User: The target is the PID domain of rat DCC-interacting protein 13-beta: SLLQQMFIVRFLGSMAVKTDSTTEVIYEAMRQVLAARAIHNIFRTTESHLMVTSQTLRLIDPQTQVSRACFELTSVTQFAAHQENKRLVGFVIRVPESTGEESLSTYIFESNSEGEKICYAINLGKEIIEVQKDPEALARLMLSVPLTND

The starting binder is a nanobody: QVQLQESGGGLVQAGGSLRLSCTTSGFTSSFIILSWFRQAPGEEREFVGAINGDGRYTDYADSVKGRFTISRDNAKNTFYLQMNSLKTEDTAVYYCARSLKFLGKLIPVVWGQGTQVTVSS

In silico complex, binder last:
Amino acid sequence: SLLQQMFIVRFLGSMAVKTDSTTEVIYEAMRQVLAARAIHNIFRTTESHLMVTSQTLRLIDPQTQVSRACFELTSVTQFAAHQENKRLVGFVIRVPESTGEESLSTYIFESNSEGEKICYAINLGKEIIEVQKDPEALARLMLSVPLTND
Amino acid sequence: QVQLQESGGGLVQAGGSLRLSCTTSGFTSSFIILSWFRQAPGEEREFVGAINGDGRYTDYADSVKGRFTISRDNAKNTFYLQMNSLKTEDTAVYYCARSLKFLGKLIPVVWGQGTQVTVSS
């Protein structure tokens, strides 16, 4: 893959959502996930390495290196970082219907204040997909931005 | 593959108005910057203005502030350049671009083919 950027994240929760038309569903999911955790006194989090490529978002167990989850990058239909709390980041996954219904889930994470960098990496990965068969556009992109963060 | 197509160019008298449209394919996000540039004969392509994917951020070159407005229609994957109080120095080929912002720089990635705007006196 052309893009490989890795971030340390801690999973906070997920919820089904009814639309992916705006990032507001992510901000609402952040509020609801945090509220549920506070109401139920849930302070434990699960750390993962989030690997962003031009093909996938992958959550990797840092101890075993086994994938906990892998999403096609094209299935990520919204992503946002919280504007005030830079630790918070979320994305919406659209899973094709097996029963005739569209499935949309929002996943909410805490990061090491890298929420905007994670969104930038996702956006860069999706842009690579959009321009991969246009050599001039791809060249402009690859010459202008870093593809790894190690 | 993302594609951009401008429309709406033409001939207009000084003081008049014209609205350019740019249709784009591909995903939209607040991190995608949709931009207008222009190029007069013998000159380099210059920035005119930009809007981000959610419409909350806009920016304009000083030479067009107050006269040009960028807007977007999410449902039609289209963004617009409304040009008012046109001057002969606004004569140029106008290009839309799909851009990224990185380290404070605007990086055009995909360009449209351009549409001619000619402002006569």

Where do they meet?

Expert: Mostly along the target's helices. The binder's CDR1 loop lies against target Phe79, Asn123 and Glu130, while CDR3 reaches target Tyr120, Glu127, Leu141 and Val145. All structures and binding effects here are predicted, not measured. Numbering is sequential along each chain and follows no antibody scheme. Each variant is built on and compared with the reference, the best design so far.

User: What does I32Y/V109L do?

Expert: It is strongly disfavored by the calculation. In the reference, CDR1 Ile32 touches target Asn123, and CDR3 Val109 rests against target Ala137 and Leu141. Either larger side chain might crowd the interface, but the variant yields no reliable pose to check.

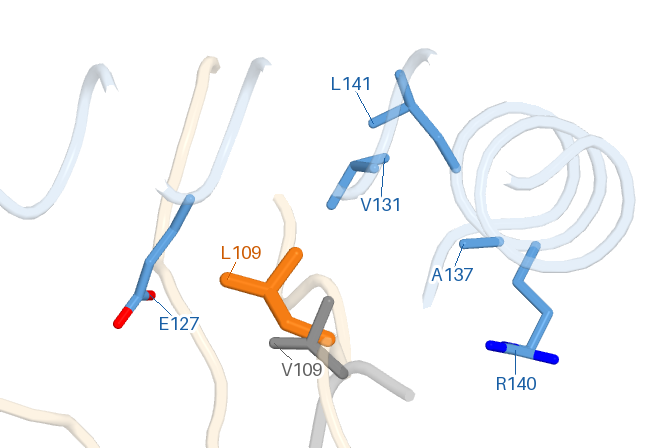
V109L near target Ala137, Arg140 and Leu141, with the old side chain gray, the new one orange and target residues blue. Each close-up shows one of several predicted models, with close polar atoms joined by dashes; the discussion ignores those that don't recur across predictions.

User: And G26H/F27Y, in CDR1?

Expert: This pair is expected to reduce affinity. His26 gains a hydrogen bond to target Glu130, but Tyr27 loses the phenylalanine's packing against target Asn123, Lys126, Glu127 and Glu130. Binder Val2 also loses its backbone bond to that glutamate. The losses probably outweigh the gain.

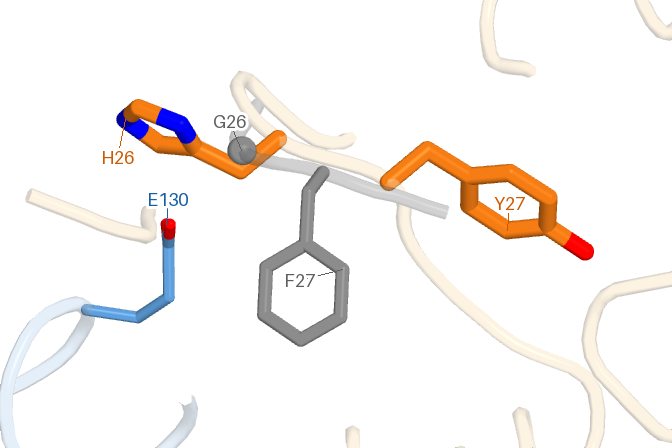
G26H/F27Y beside target Glu130, with the old binder overlaid on the new pose.

User: What about R56T/I107K?

Expert: By the model, it is less likely to bind. CDR2 Arg56 only grazes target Gln83, and threonine finds no lasting partner. In CDR3, Lys107 touches target Ser144 as isoleucine does. These contacts do not explain the decline.

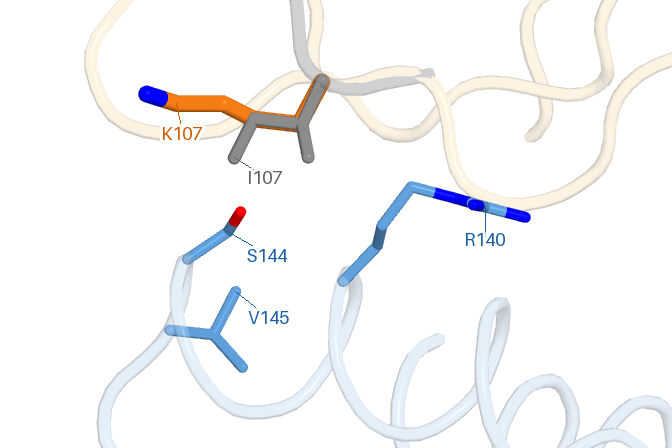
I107K near target Arg140, Ser144 and Val145.

User: How does R56G/F102V fare?

Expert: The calculation strongly disfavors it. The reference's CDR3 Phe102 lies against target Tyr120, Val145 and Pro146, a surface valine may be too short to cover. No dependable pose emerges, however, and the effect of losing Arg56 cannot be separated.

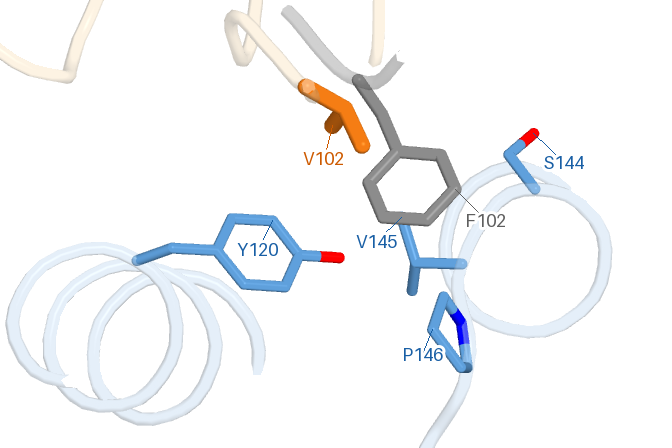
F102V near target Tyr120, Val145 and Pro146.

User: And F31Y/L34I, in CDR1?

Expert: It is expected to enhance affinity and becomes the reference. Tyr31 keeps the ring's contacts with target Phe79, Cys119 and Asn123, adds target Tyr120, and hydrogen-bonds to target Glu116 and, through its own backbone, Asn123. A hydroxyl suits a nearby carboxylate, so tyrosine is the likelier contributor. Binder position 34 has no stable target contact either way, but neither replacement is tested alone.

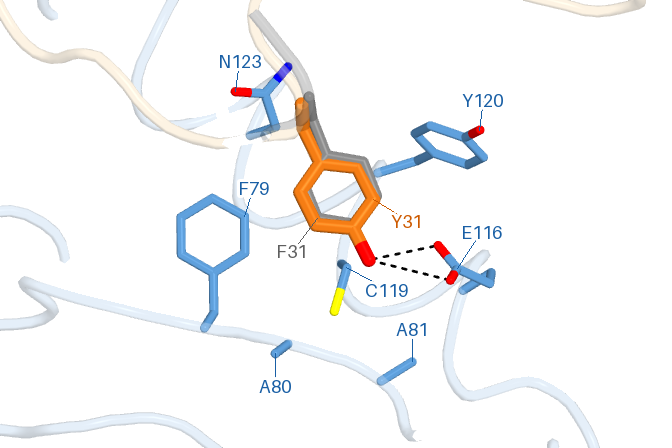
F31Y among target Phe79, Glu116, Cys119, Tyr120 and Asn123.

User: What does F102Y do?

Expert: It is slightly favored by the calculation and is carried forward. In this reference, Phe102 touches target Val145 and Pro146. Tyrosine keeps both and also reaches target Tyr120, which may account for the small gain.

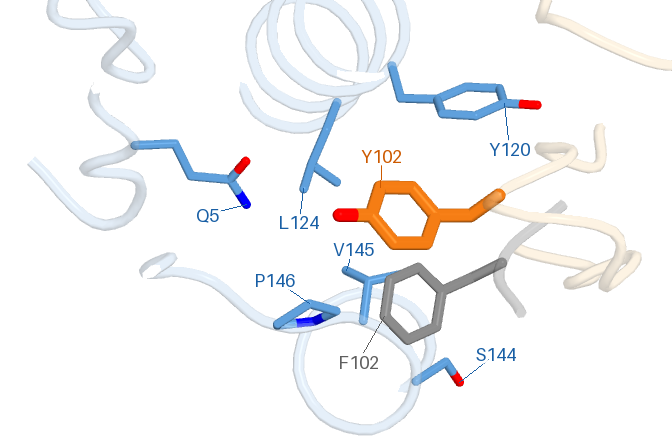
F102Y near target Tyr120, Val145 and Pro146.

User: And I107Y?

Expert: Predicted affinity is about the same, so Ile107 stays. The ring keeps the contact with target Ser144 and adds Val145, but binder Leu100 loses target Leu141, perhaps an even trade.

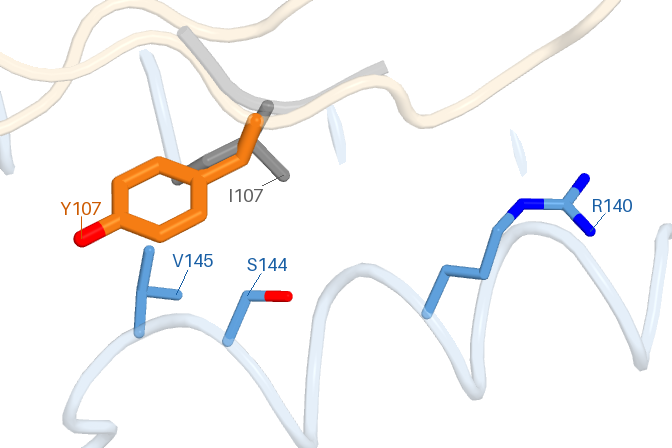
I107Y beside target Arg140, Ser144 and Val145.

User: What about G26R/Y31L?

Expert: The calculation has no clear preference, and the reference stands. Arg26 forms a salt bridge with target Glu130, which glycine hardly reaches, while binder Val2 loses its hold there. Leu31 keeps target Phe79 and Asn123 but gives up Cys119 and Tyr120. Gains and losses may cancel.

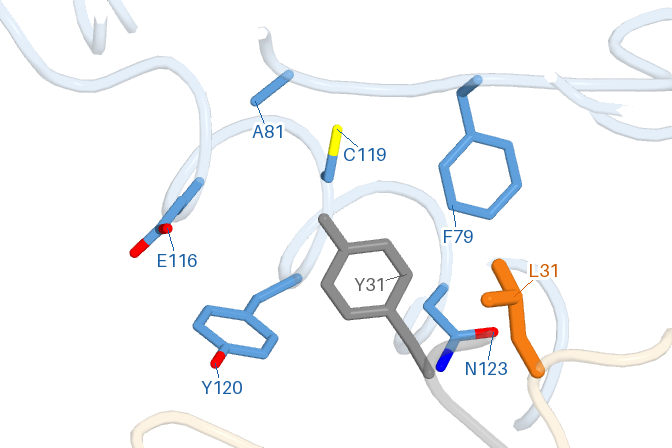
Y31L among target Phe79, Cys119, Tyr120 and Asn123.

User: How does L103G, in CDR3, fare?

Expert: The model finds it more likely to bind, making it the new reference. Leu103 leans on target Tyr120, whereas glycine has no lasting contact, so the benefit seems indirect. In the resulting structure, binder Tyr102 sits among target Leu2, Leu124, Ile128, Leu141 and Val145 and hydrogen-bonds to the Leu2 backbone. A small, flexible neighbor may let the ring settle into this hydrophobic patch.

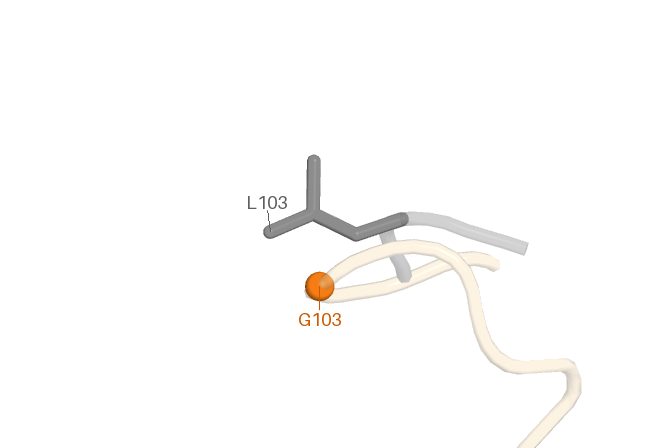
L103G with the old binder overlaid on the new pose and no target residue close enough to draw.

User: And I32M/Y102L?

Expert: Expected affinity hardly changes, and neither replacement is kept. Met32, like isoleucine, only brushes target Asn123 and Glu127. Leu102 retains just target Val145 from the patch. New contacts from binder Tyr31 to target Ala80 and Ala81 may compensate, although its bond to target Glu116 is lost.

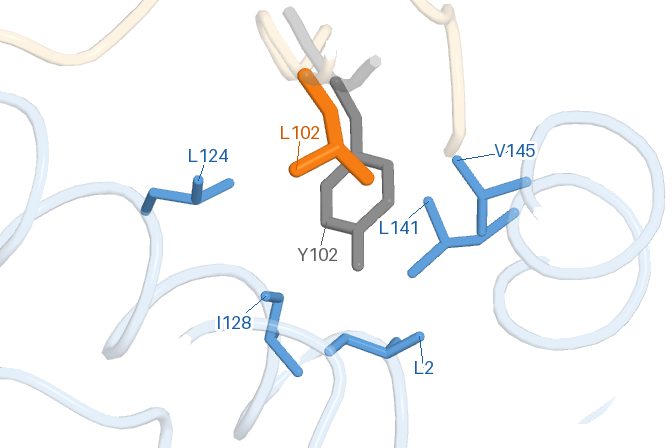
Y102L with target Leu2, Leu124, Ile128, Leu141 and Val145.

User: What does R56G do alone?

Expert: It is expected to reduce affinity. In the current reference, Arg56 forms a salt bridge with target Glu116. Glycine removes that charge pairing, which is the likely cost.

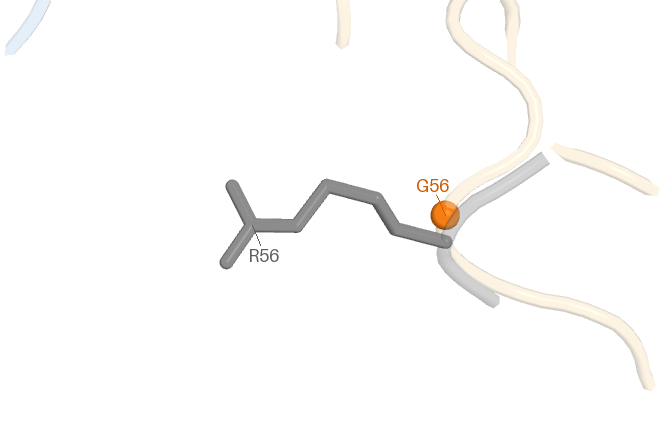
R56G with the old binder superimposed on the new pose and no target residue within drawing range.

User: What about N52S/Y102L?

Expert: By the model, it is about as likely to bind, so the reference stays. CDR2 position 52 skims target Tyr120 with either side chain. Leu102 loses the bond to target Leu2 but still meets target Leu124, Leu141 and Val145, suggesting that hydrophobic packing can do much of the job.

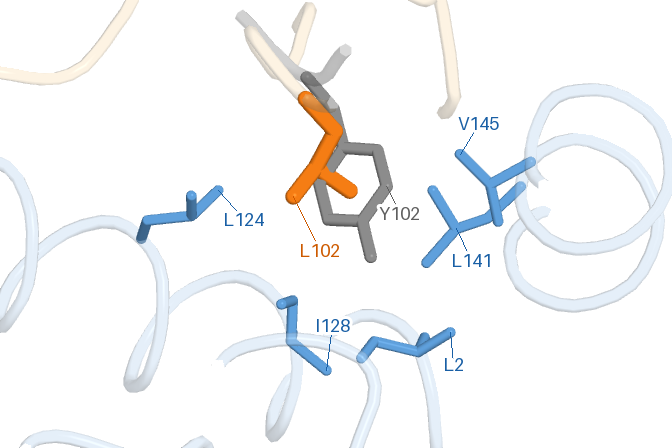
Y102L near target Leu124, Leu141 and Val145.

User: And Y31N?

Expert: The calculation disfavors it heavily. Asn31 touches target Phe79 and bonds through its backbone to target Asn123, but loses target Glu116, Cys119 and Tyr120. The pose shifts, and binder Phe27 and Ser29 leave target Phe79. A short polar side chain apparently cannot fill this site.

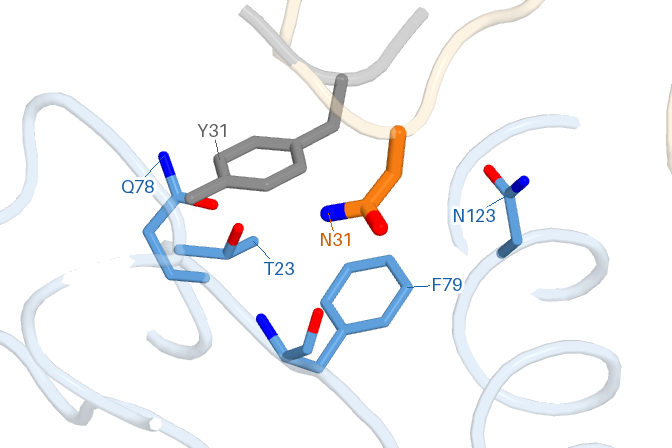
Y31N near target Gln78, Phe79 and Asn123, with the old binder overlaid on the new pose.

User: How does Y102V fare?

Expert: Binding is less likely, by the model. Val102 loses tyrosine's hydrogen bond and packing, and merely grazes target Ser144, Val145 and Pro146. It is probably too short to reach into the patch.

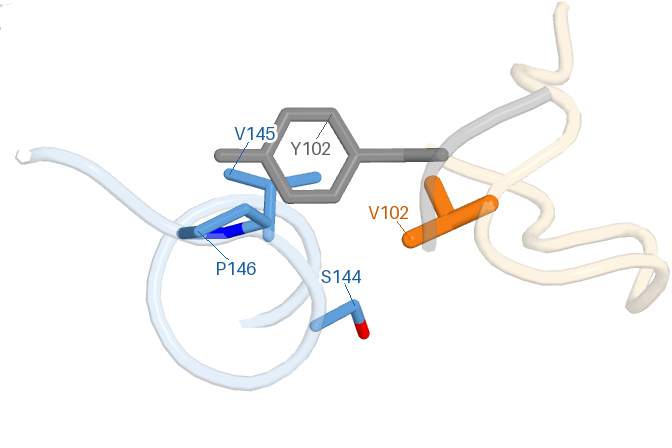
Y102V near target Ser144, Val145 and Pro146, with the old binder superimposed on the new pose.

User: What about K101Y/Y102F?

Expert: This pair is disfavored by the calculation. CDR3 Lys101 scarcely meets target Leu124, while Tyr101 bonds to target Tyr120 through its own backbone, which needs no ring. Phe102 leaves the patch for target Tyr120, Val145 and Pro146, and binder Tyr31 loses some packing. Either loss could contribute.

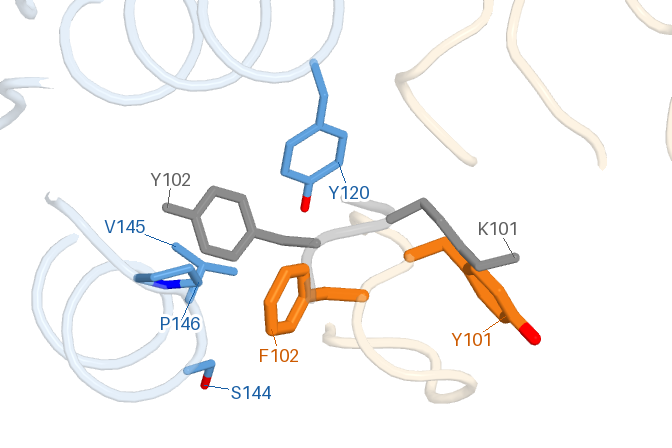
K101Y/Y102F near target Tyr120, Val145 and Pro146, with the old binder overlaid on the new pose.

User: And Y102I?

Expert: It is expected to reduce affinity sharply. Ile102 reaches only target Val145 and Pro146, losing the rest of the patch and the hydrogen bond. Since leucine is tolerated in paired variants, shape seems to matter: isoleucine, like valine, branches next to the backbone and may fit this loop poorly.

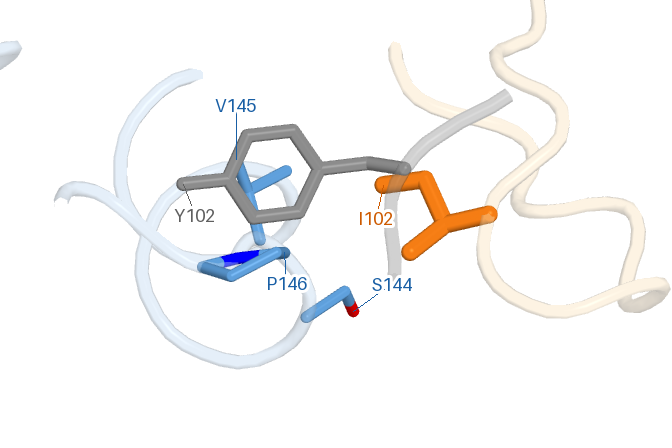
Y102I near target Ser144, Val145 and Pro146, with the old binder superimposed on the new pose.

User: What does Y102F do alone?

Expert: By the model, it is far less likely to bind. Without the hydroxyl, the bond to target Leu2 disappears, the ring moves to target Tyr120 and Pro146, and the pose shifts. The hydroxyl may hold the ring in the patch, a placement seen only with Gly103, which would explain why it matters just slightly in the earlier reference. The contacts leave unclear why the variant that also carries K101Y suffers less.

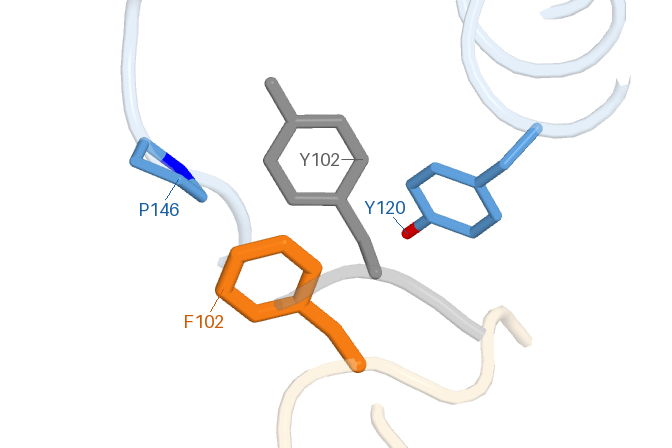
Y102F near target Tyr120 and Pro146, with the old binder overlaid on the new pose.

User: Which design is best overall?

Expert: The one carrying F31Y/L34I/F102Y/L103G, which the calculation strongly favors over the start: QVQLQESGGGLVQAGGSLRLSCTTSGFTSSYIIISWFRQAPGEEREFVGAINGDGRYTDYADSVKGRFTISRDNAKNTFYLQMNSLKTEDTAVYYCARSLKYGGKLIPVVWGQGTQVTVSS

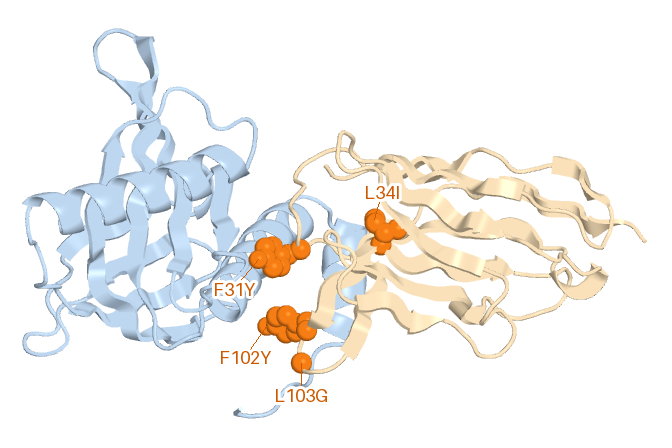
The final complex, with the target pale blue, the binder pale orange and side chains that differ from the start as orange spheres.

User: What does this target want from a binder?

Expert: The predictions favor two tyrosines that combine packing with a hydrogen bond. Binder Tyr31 spans target Phe79, Glu116 and Tyr120, and binder Tyr102 fills the hydrophobic patch around target Leu2, Leu124 and Leu141, apparently helped by Gly103. Leucine is tolerated at either tyrosine position, though it is seen only alongside other replacements.

Around them, the modelled interface pairs binder Arg56 with target Glu116 and binder Arg98 with target Glu127, although Arg98 is never varied. Binder Phe27 and Val109 supply nonpolar packing.

The predictions argue against asparagine at binder position 31, glycine at 56, and valine, isoleucine or phenylalanine at 102. They also disfavor I32Y/V109L, G26H/F27Y and R56T/I107K, without showing which member of each pair is responsible.